Shaping a minibinder against a Pedobacter cryoconitis isomerase

The target is an isomerase from Pedobacter cryoconitis, and the sequence shown may be a single domain of it. Its site spans a helical stretch bearing acidic and polar side chains, strands that offer hydrophobic residues and lysines, and the loops around them.

Target sequence: MQTIEESITQYGKAWSTKGLENIKMALKNCWTPVSTYVDTQNDMITGIDDLAAHINELHEQTPGNKLQQLSKVDHHHNSGRFSWEFTGPDGKKIPGMDFLEFNDQNQITSIVGFFGPFTDL

Starting binder, 74 residues: SEERRRRKRELERKLEEAKAEYEAVEAELEEDGDDGGEEARELRERLRALKRSISVLKFILSLPDIEEARERQQ

In silico complex, binder last:
């Protein structure tokens, strides 16, 4: 059984992978048919097929985008977090953070993503 | 910047085109009757693809707001 760190690495690879079937393959071991993805800009997406289709469409609309993990996964009690950076095709960078939940098999069961820096007090 | 504004207008045009096609396919499905046949199934698949494109285009168009907020904090 892979570690949660390995699952997050595979998850990140899916966002860097071109081709619908290749994206599904990258998600196969780290995601489940009932896993959910939501972020600041997107409504909830459920399952491997719909997430892969979303990622594939993003690549089609923004060729040259890049999503890079910037931190290790900080986790406890089947919950975790890590930071990332999105680079658009024009080179502009947007920071973000994911909160995640995962099962005892270290498959990611939910991702809640946040775009942009924390808001100051 | 002018490059960002030009790209934004292009994406807005793509979004409006996708919305218009979505409405047209939706109307065709309603006129033909949703009988579960292959033709209706193809129209539903097209609607799902268009909805996905609309969602992604909306996401991309929201990026300037995030960039603007980040720049103001710097």
């Amino acid at each position: 059984m892979q570690t949660i760190e390995e699952s997050i690495t595979q998850y990140g690879k899916a966002w860097s992978t071109k081709g619908l079937e290749n994206i599904k393959m990258a998600l196969k071991n780290c995601w489940t048919p009932v896993s959910t993805y939501v972020d600041t800009q997107n409504d909830m997406i459920t399952g491997i097929d719909d997430l892969a289709a979303h990622i594939n469409e993003l690549h089609e609309q923004t060729p040259g985008n890049k999503l890079q993990q910037l931190s290790k996964v900080d986790h406890h009690h089947n919950s975790g977090r890590f930071s990332w950076e999105f680079t658009g095709p024009d080179g502009k960078k947007i920071p973000g953070m994911d909160f995640l939940e995962f099962n005892d098999q270290n498959q990611i069961t939910s991702i809640v993503g946040f775009f942009g820096p924390f808001t100051d007090l | 910047s002018e490059e960002r504004r030009r790209r934004k207008r292009e994406l807005e045009r793509k979004l409006e085109e996708a919305k218009a096609e979505y409405e047209a396919v939706e109307a065709e499905l309603e006129e033909d009757g949703d009988d579960g046949g292959e033709e209706a199934r193809e129209l539903r698949e097209r609607l799902r693809a268009l909805k996905r494109s609309i969602s992604v285009l909306k996401f991309i168009l929201s990026l300037p707001d995030i960039e603007e907020a980040r720049e103001r904090q710097q």

All structures and outcomes here are computed predictions, and none has been confirmed by experiment. The binder meets the target mainly through its second helix. Each trial is made on the best design so far, called the reference, and is compared with it.

What is the likely effect of R52K, which replaces a binder arginine lying against A53, H54 and E57 on the target's helix? A large loss in binding is predicted. The variant cannot be placed on the target with confidence, and the change is dropped. Since lysine keeps the positive charge, the result suggests that arginine's reach or its broad, flat guanidinium group matters here.

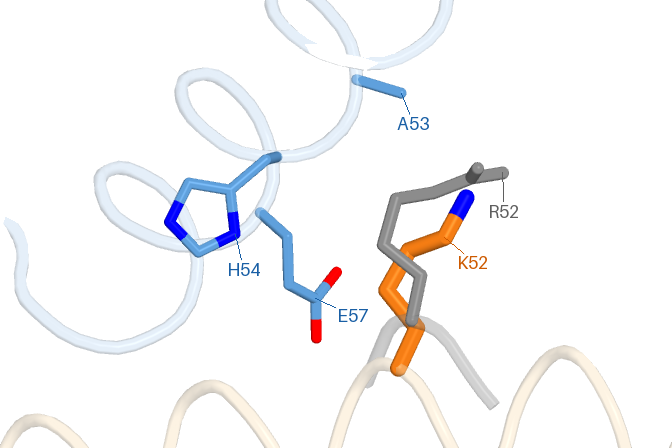
R52K is shown with the old side chain in gray, the new one in orange, and target residues A53, H54 and E57 in blue. The close-ups each come from a single predicted structure, whose polar contacts are dashed; the discussion ignores those that don't recur across predictions.

Does R52K/S53T/L63V hurt or help predicted binding? In the reference, binder R52 rests on the target's helix, S53 hydrogen bonds to target E57, and L63 sits against target F86 and I94. It hurts badly in the prediction, leaving no dependable arrangement of the two proteins. R52K does as much alone, so the effects of the other two changes cannot be read.

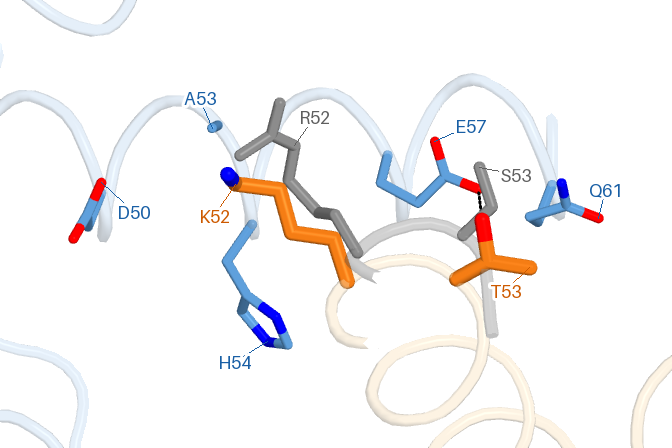
R52K and S53T appear with target D50, A53, H54, E57 and Q61.

Is the target expected to be bound less tightly after S62N, at a binder serine that touches target Q41? No, about equally tightly, by prediction. Asparagine keeps the contact and adds a hydrogen bond to Q41, which may do little more than replace bonds to water. The reference keeps its serine.

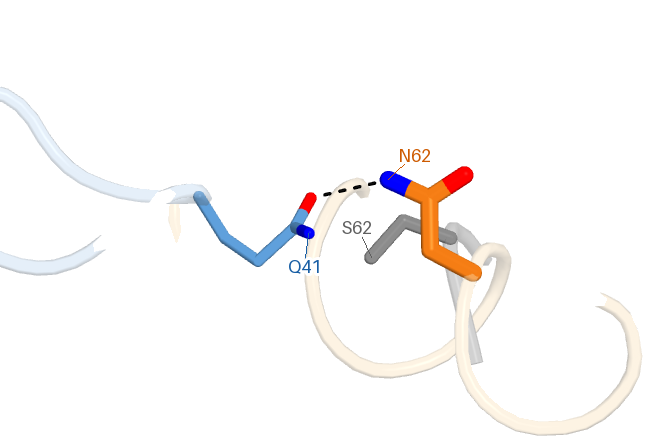
S62N is shown beside target Q41.

What is likely to follow from K14H/S53Y, where binder K14 grazes target Q61 from the first helix and S53 hydrogen bonds to target E57? Binding is predicted to be much weaker. The binder's placement becomes uncertain, and the pair is discarded. A bulky ring may fit poorly beside target E57, though the histidine could also contribute.

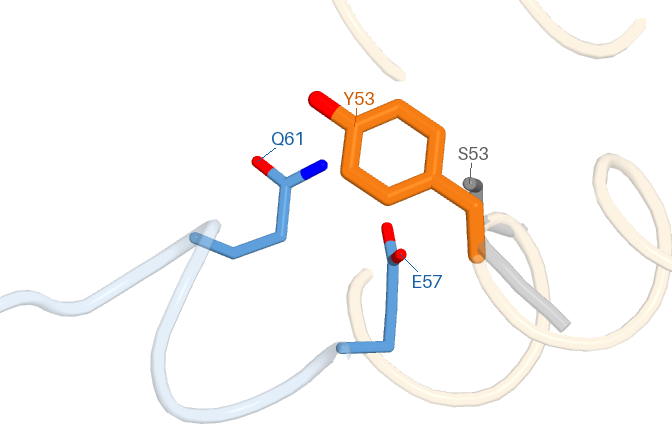
S53Y is shown near target E57 and Q61, with the variant laid onto the earlier design's pose.

Would R7Y/V56H/I66T help or hurt? Binder R7 only brushes target Q61, V56 nestles against target E57, L58 and Q61, and I66 meets target I94 and F115. It is predicted to hurt greatly, and no reliable complex emerges. Two hydrophobic contact residues become more polar at once, a plausible cause, but none of the three changes is tested alone.

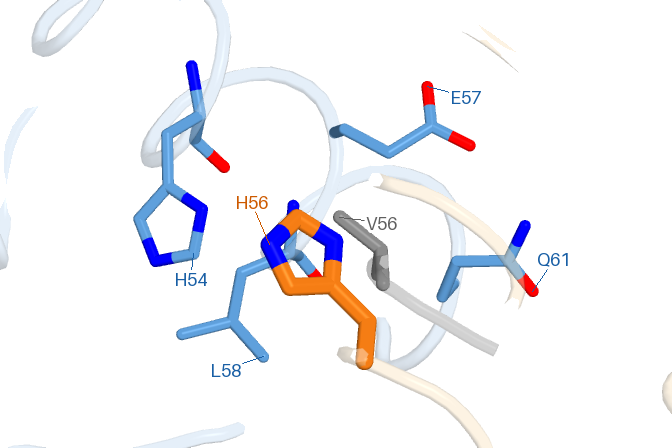
V56H is drawn among target H54, E57, L58 and Q61.

Does L63F loosen the modelled hold on the target by enlarging the binder leucine that touches target F86 and I94? No, the predicted hold is about the same. Phenylalanine reaches both of those residues, while binder I66 loses its contact with target F115. This hydrophobic patch seems to accept a larger side chain without rewarding it, and leucine stays.

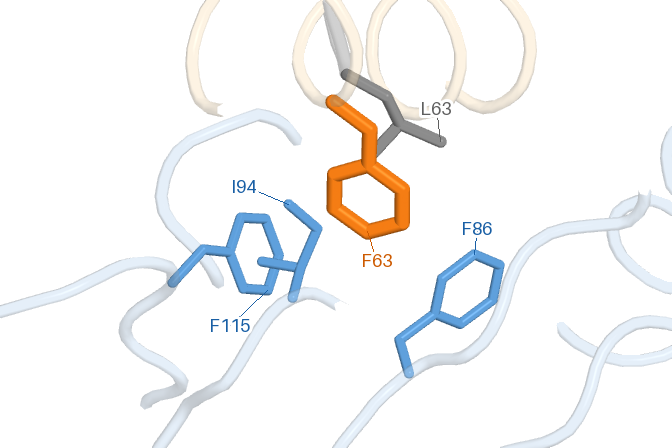
L63F appears with target F86, I94 and F115.

What should be expected of I60H, at a binder isoleucine resting against target Q61 and T62? A loss in predicted binding. The variant has no trustworthy position from which to read new contacts. Although both target residues are polar, their carbon atoms may offer a surface that suits isoleucine better than a polar ring.

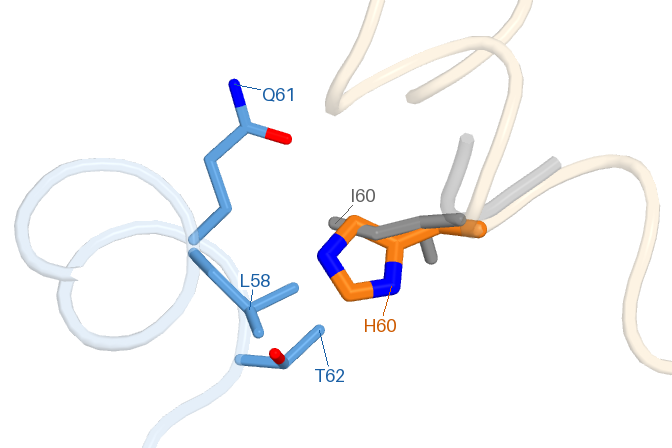
I60H is shown with target L58, Q61 and T62.

Is predicted binding helped or hurt by S55L/Q73Y, given that binder S55 just reaches target N42 and Q73 skims target P117, F118 and T119? Hurt, according to the prediction, and the docked arrangement is uncertain. Such light contacts do not explain the loss, although leucine might crowd the target loop at N42. The starting design remains the reference.

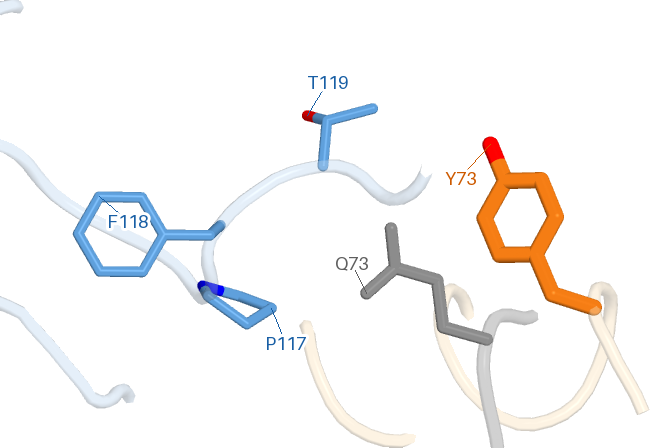
Q73Y is drawn near target P117, F118 and T119.

Is the target expected to be held less tightly after R4D/R48K/S53R? Binder R4 lies near the similarly charged target K92, R48 has no lasting contact, and S53 hydrogen bonds to target E57. No, it is predicted to be held far more tightly, and all three changes enter the reference.

Each new binder residue forms a salt bridge: D4 with target K92, K48 with target D50, and R53 with target E57, against which it also lies. Better charge matching is the likely reason, even though D4 now sits near the negative target D90. The changes arrive together, so none can be credited separately.

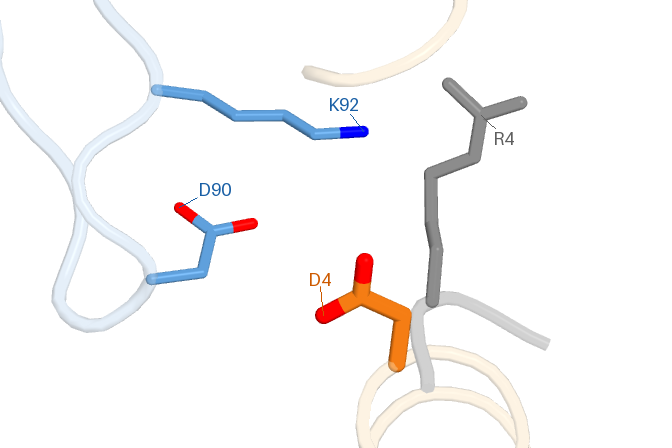
R4D is shown with target D90 and K92.

What is the likely effect of E17A, at a glutamate in the binder's first helix with no regular partner on the target? No real change in binding is expected. Alanine makes no steady contact either and is not adopted. The salt bridge from binder D4 to target K92 disappears in this variant, a hint that this particular bridge is dispensable.

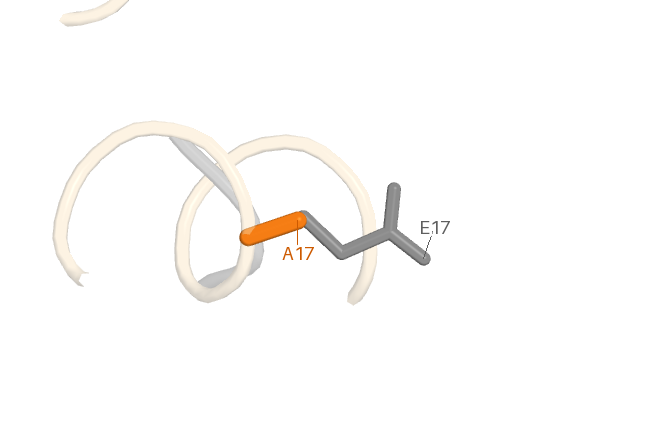
E17A is shown with no target residue close enough to be drawn.

Does D4T/R52F/L57Y hurt or help, when binder D4 pairs with target K92 near D90, R52 covers target A53, H54 and E57, and L57 touches target Q61? It hurts predicted binding, and the reference stands.

Binder T4 scarcely reaches target K92, F52 lies against target I45, D50, A53 and H54, and Y57 still meets target Q61. The binder also shifts, so that its I66 leaves target F115 and its R70 leaves target P95 and P117. That movement may account for the loss, but it cannot be traced to one change.

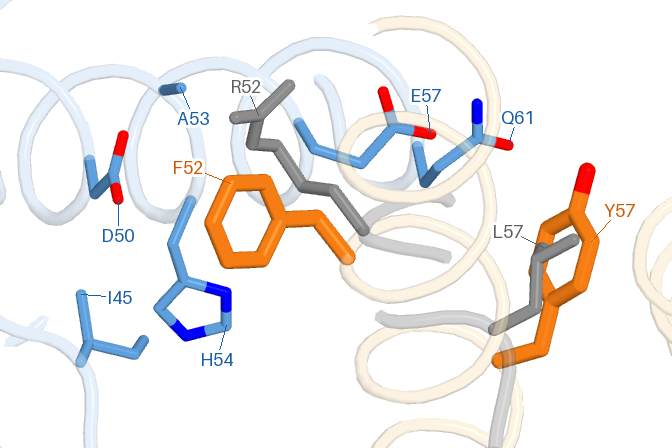
R52F and L57Y appear with target I45, D50, A53, H54, E57 and Q61.

Will modelled binding be weaker after R7H/V56Y, where binder R7 lightly touches target D90 and V56 fits against target E57, L58 and Q61? Yes, it is predicted to be far weaker, with no convincing placement of the binder. Both trials that put a ring at position 56 fare very poorly, suggesting room for only a compact side chain. Both also alter binder R7, so this reading is tentative.

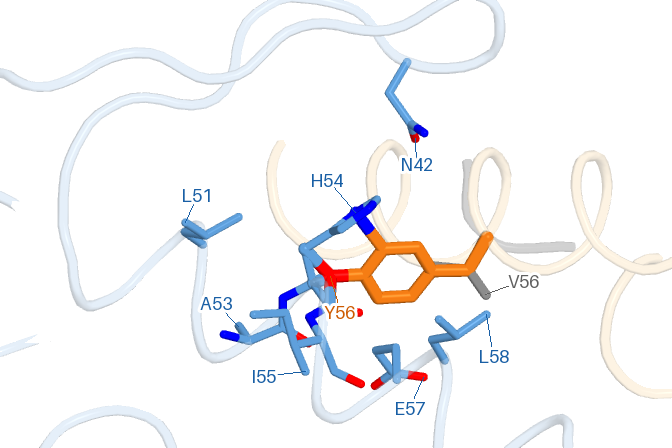
V56Y is drawn with nearby target residues, including N42, H54, E57 and L58.

What is P64Y likely to do, replacing a proline in the binder's second helix that makes no consistent target contact? It is predicted to bring a gain in binding, and it is carried forward. The tyrosine lies against target K92, while binder K58 gains contact with target Q41 and I60 with target P89. Binder R70 loses touch with target P95. An aromatic ring probably suits the long carbon chain of the lysine, and removing proline may also let the helix settle differently.

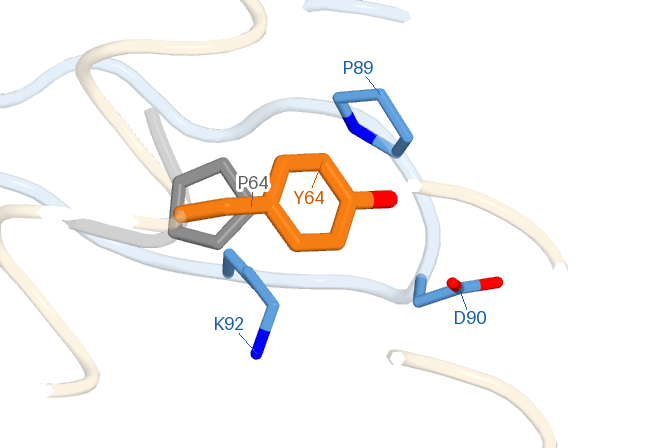
P64Y is shown beside target P89, D90 and K92.

Would E23A/I66Y hurt or help, given that binder E23 has no stable contact and I66 rests on target I94 and F115? It helps in the prediction, and both changes join the reference.

Binder A23 still has no steady partner, whereas Y66 spreads over target I94, P95 and P117. Binder F59 gains target I94, and binder L63 and E67 gain target K92, while the contacts of F59 with target Q41 and I60 with target P89 are lost. Aromatic rings often stack well on prolines, which offers a possible explanation, but the tyrosine's share is not separated from the alanine's.

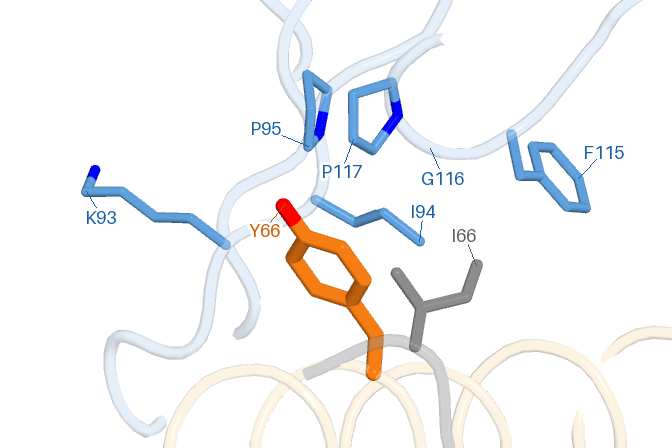
I66Y appears with target K93, I94, P95, F115, G116 and P117.

Is the target predicted to be bound less tightly after R52Q, at the binder arginine now resting on target A53 and H54? Yes, less tightly, as modelled, so arginine stays. Glutamine touches target H54 and hydrogen bonds to it and to the backbone of target D50. Binder K48 and F59 also gain contact with target D50 and Q41, respectively. These additions do not explain the loss. Removing a long, positive side chain near the target's acidic helix might, and the earlier lysine result implies that shape counts as well as charge.

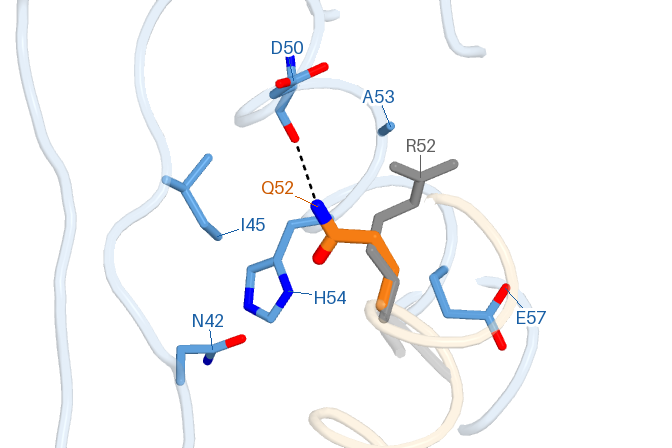
R52Q is drawn with target N42, I45, D50, A53, H54 and E57.

What is the likely result of K51Y/K58Y, where binder K51 forms a salt bridge with target D43 and K58 leans on target Q41? No real difference in predicted binding, and both lysines remain. Binder Y51 lies against target D43 and hydrogen bonds to its backbone, while Y58 hardly reaches target Q41. Elsewhere, target Q61 gains a hydrogen bond from the backbone of binder R53 and a contact with binder L57. The gains and losses may simply cancel.

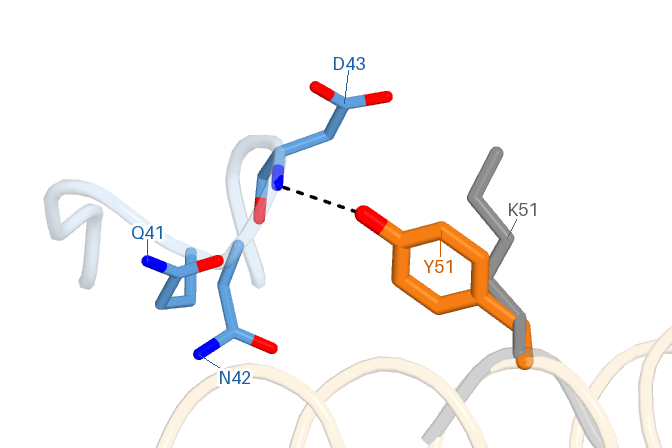
K51Y is shown near target Q41, N42 and D43.

Does E67N hurt or help, at a binder glutamate that lies along target K92 and hydrogen bonds to the backbone of target K93? It helps predicted binding and is kept. Asparagine makes the same contacts, so they leave the gain unexplained. Perhaps a shorter, neutral amide fits the strand's backbone more comfortably.

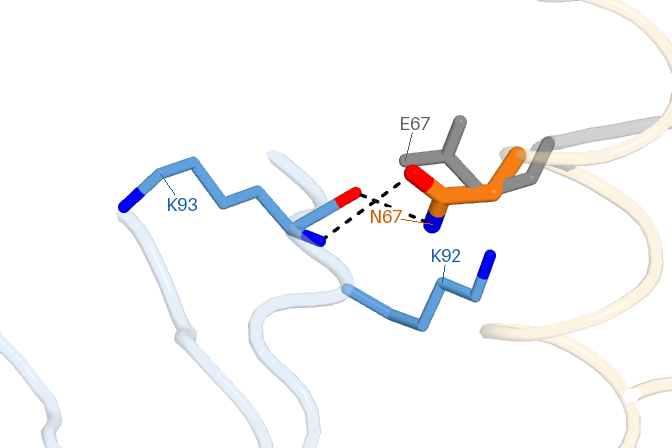
E67N appears beside target K92 and K93.

The best design overall carries R4D/E23A/R48K/S53R/P64Y/I66Y/E67N. It is predicted to bind far better than the starting design, and its interface is modelled with confidence.

Final binder sequence: SEEDRRRKRELERKLEEAKAEYAAVEAELEEDGDDGGEEARELRERLKALKRRISVLKFILSLYDYNEARERQQ

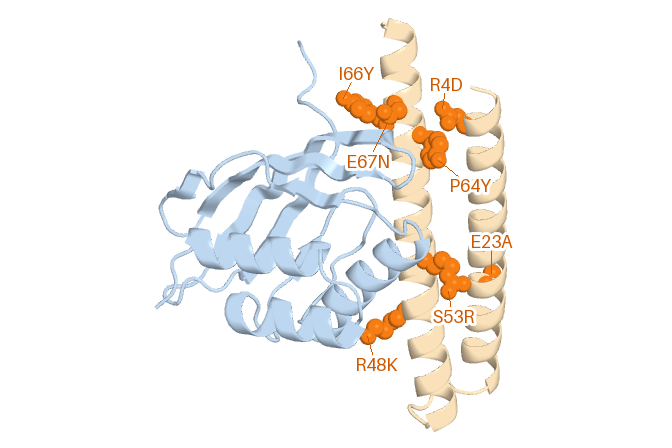
The whole final complex is shown with the target in pale blue, the binder in pale orange, and side chains that differ from the start as orange spheres.

Against this target, the predictions favor a helix with a hydrophobic middle. Binder V56, F59, I60 and L63 together cover target L58, Q61, T62, F86, I94 and F115. Aliphatic side chains appear to suit positions 56 and 60, while position 63 accepts leucine or phenylalanine.

On one side of that core they favor positive charge, with binder K48, K51 and R53 pairing with target D50, D43 and E57, and arginine in particular at binder position 52. On the other side they favor aromatic rings and a short amide: binder Y64 lies on target K92 and hydrogen bonds to target D90, Y66 covers target I94, P95 and P117, and N67 bonds to the backbone of target K93. Acidic binder residues D4 and E71 also pair with target K92.

The predictions argue against replacing binder R52, even with lysine, and against histidine at position 60. Less certainly, because other changes came with them, they also disfavor rings at positions 53 and 56 and the individual changes S55L and Q73Y. An extra hydrogen bond alone is no assurance of tighter predicted binding.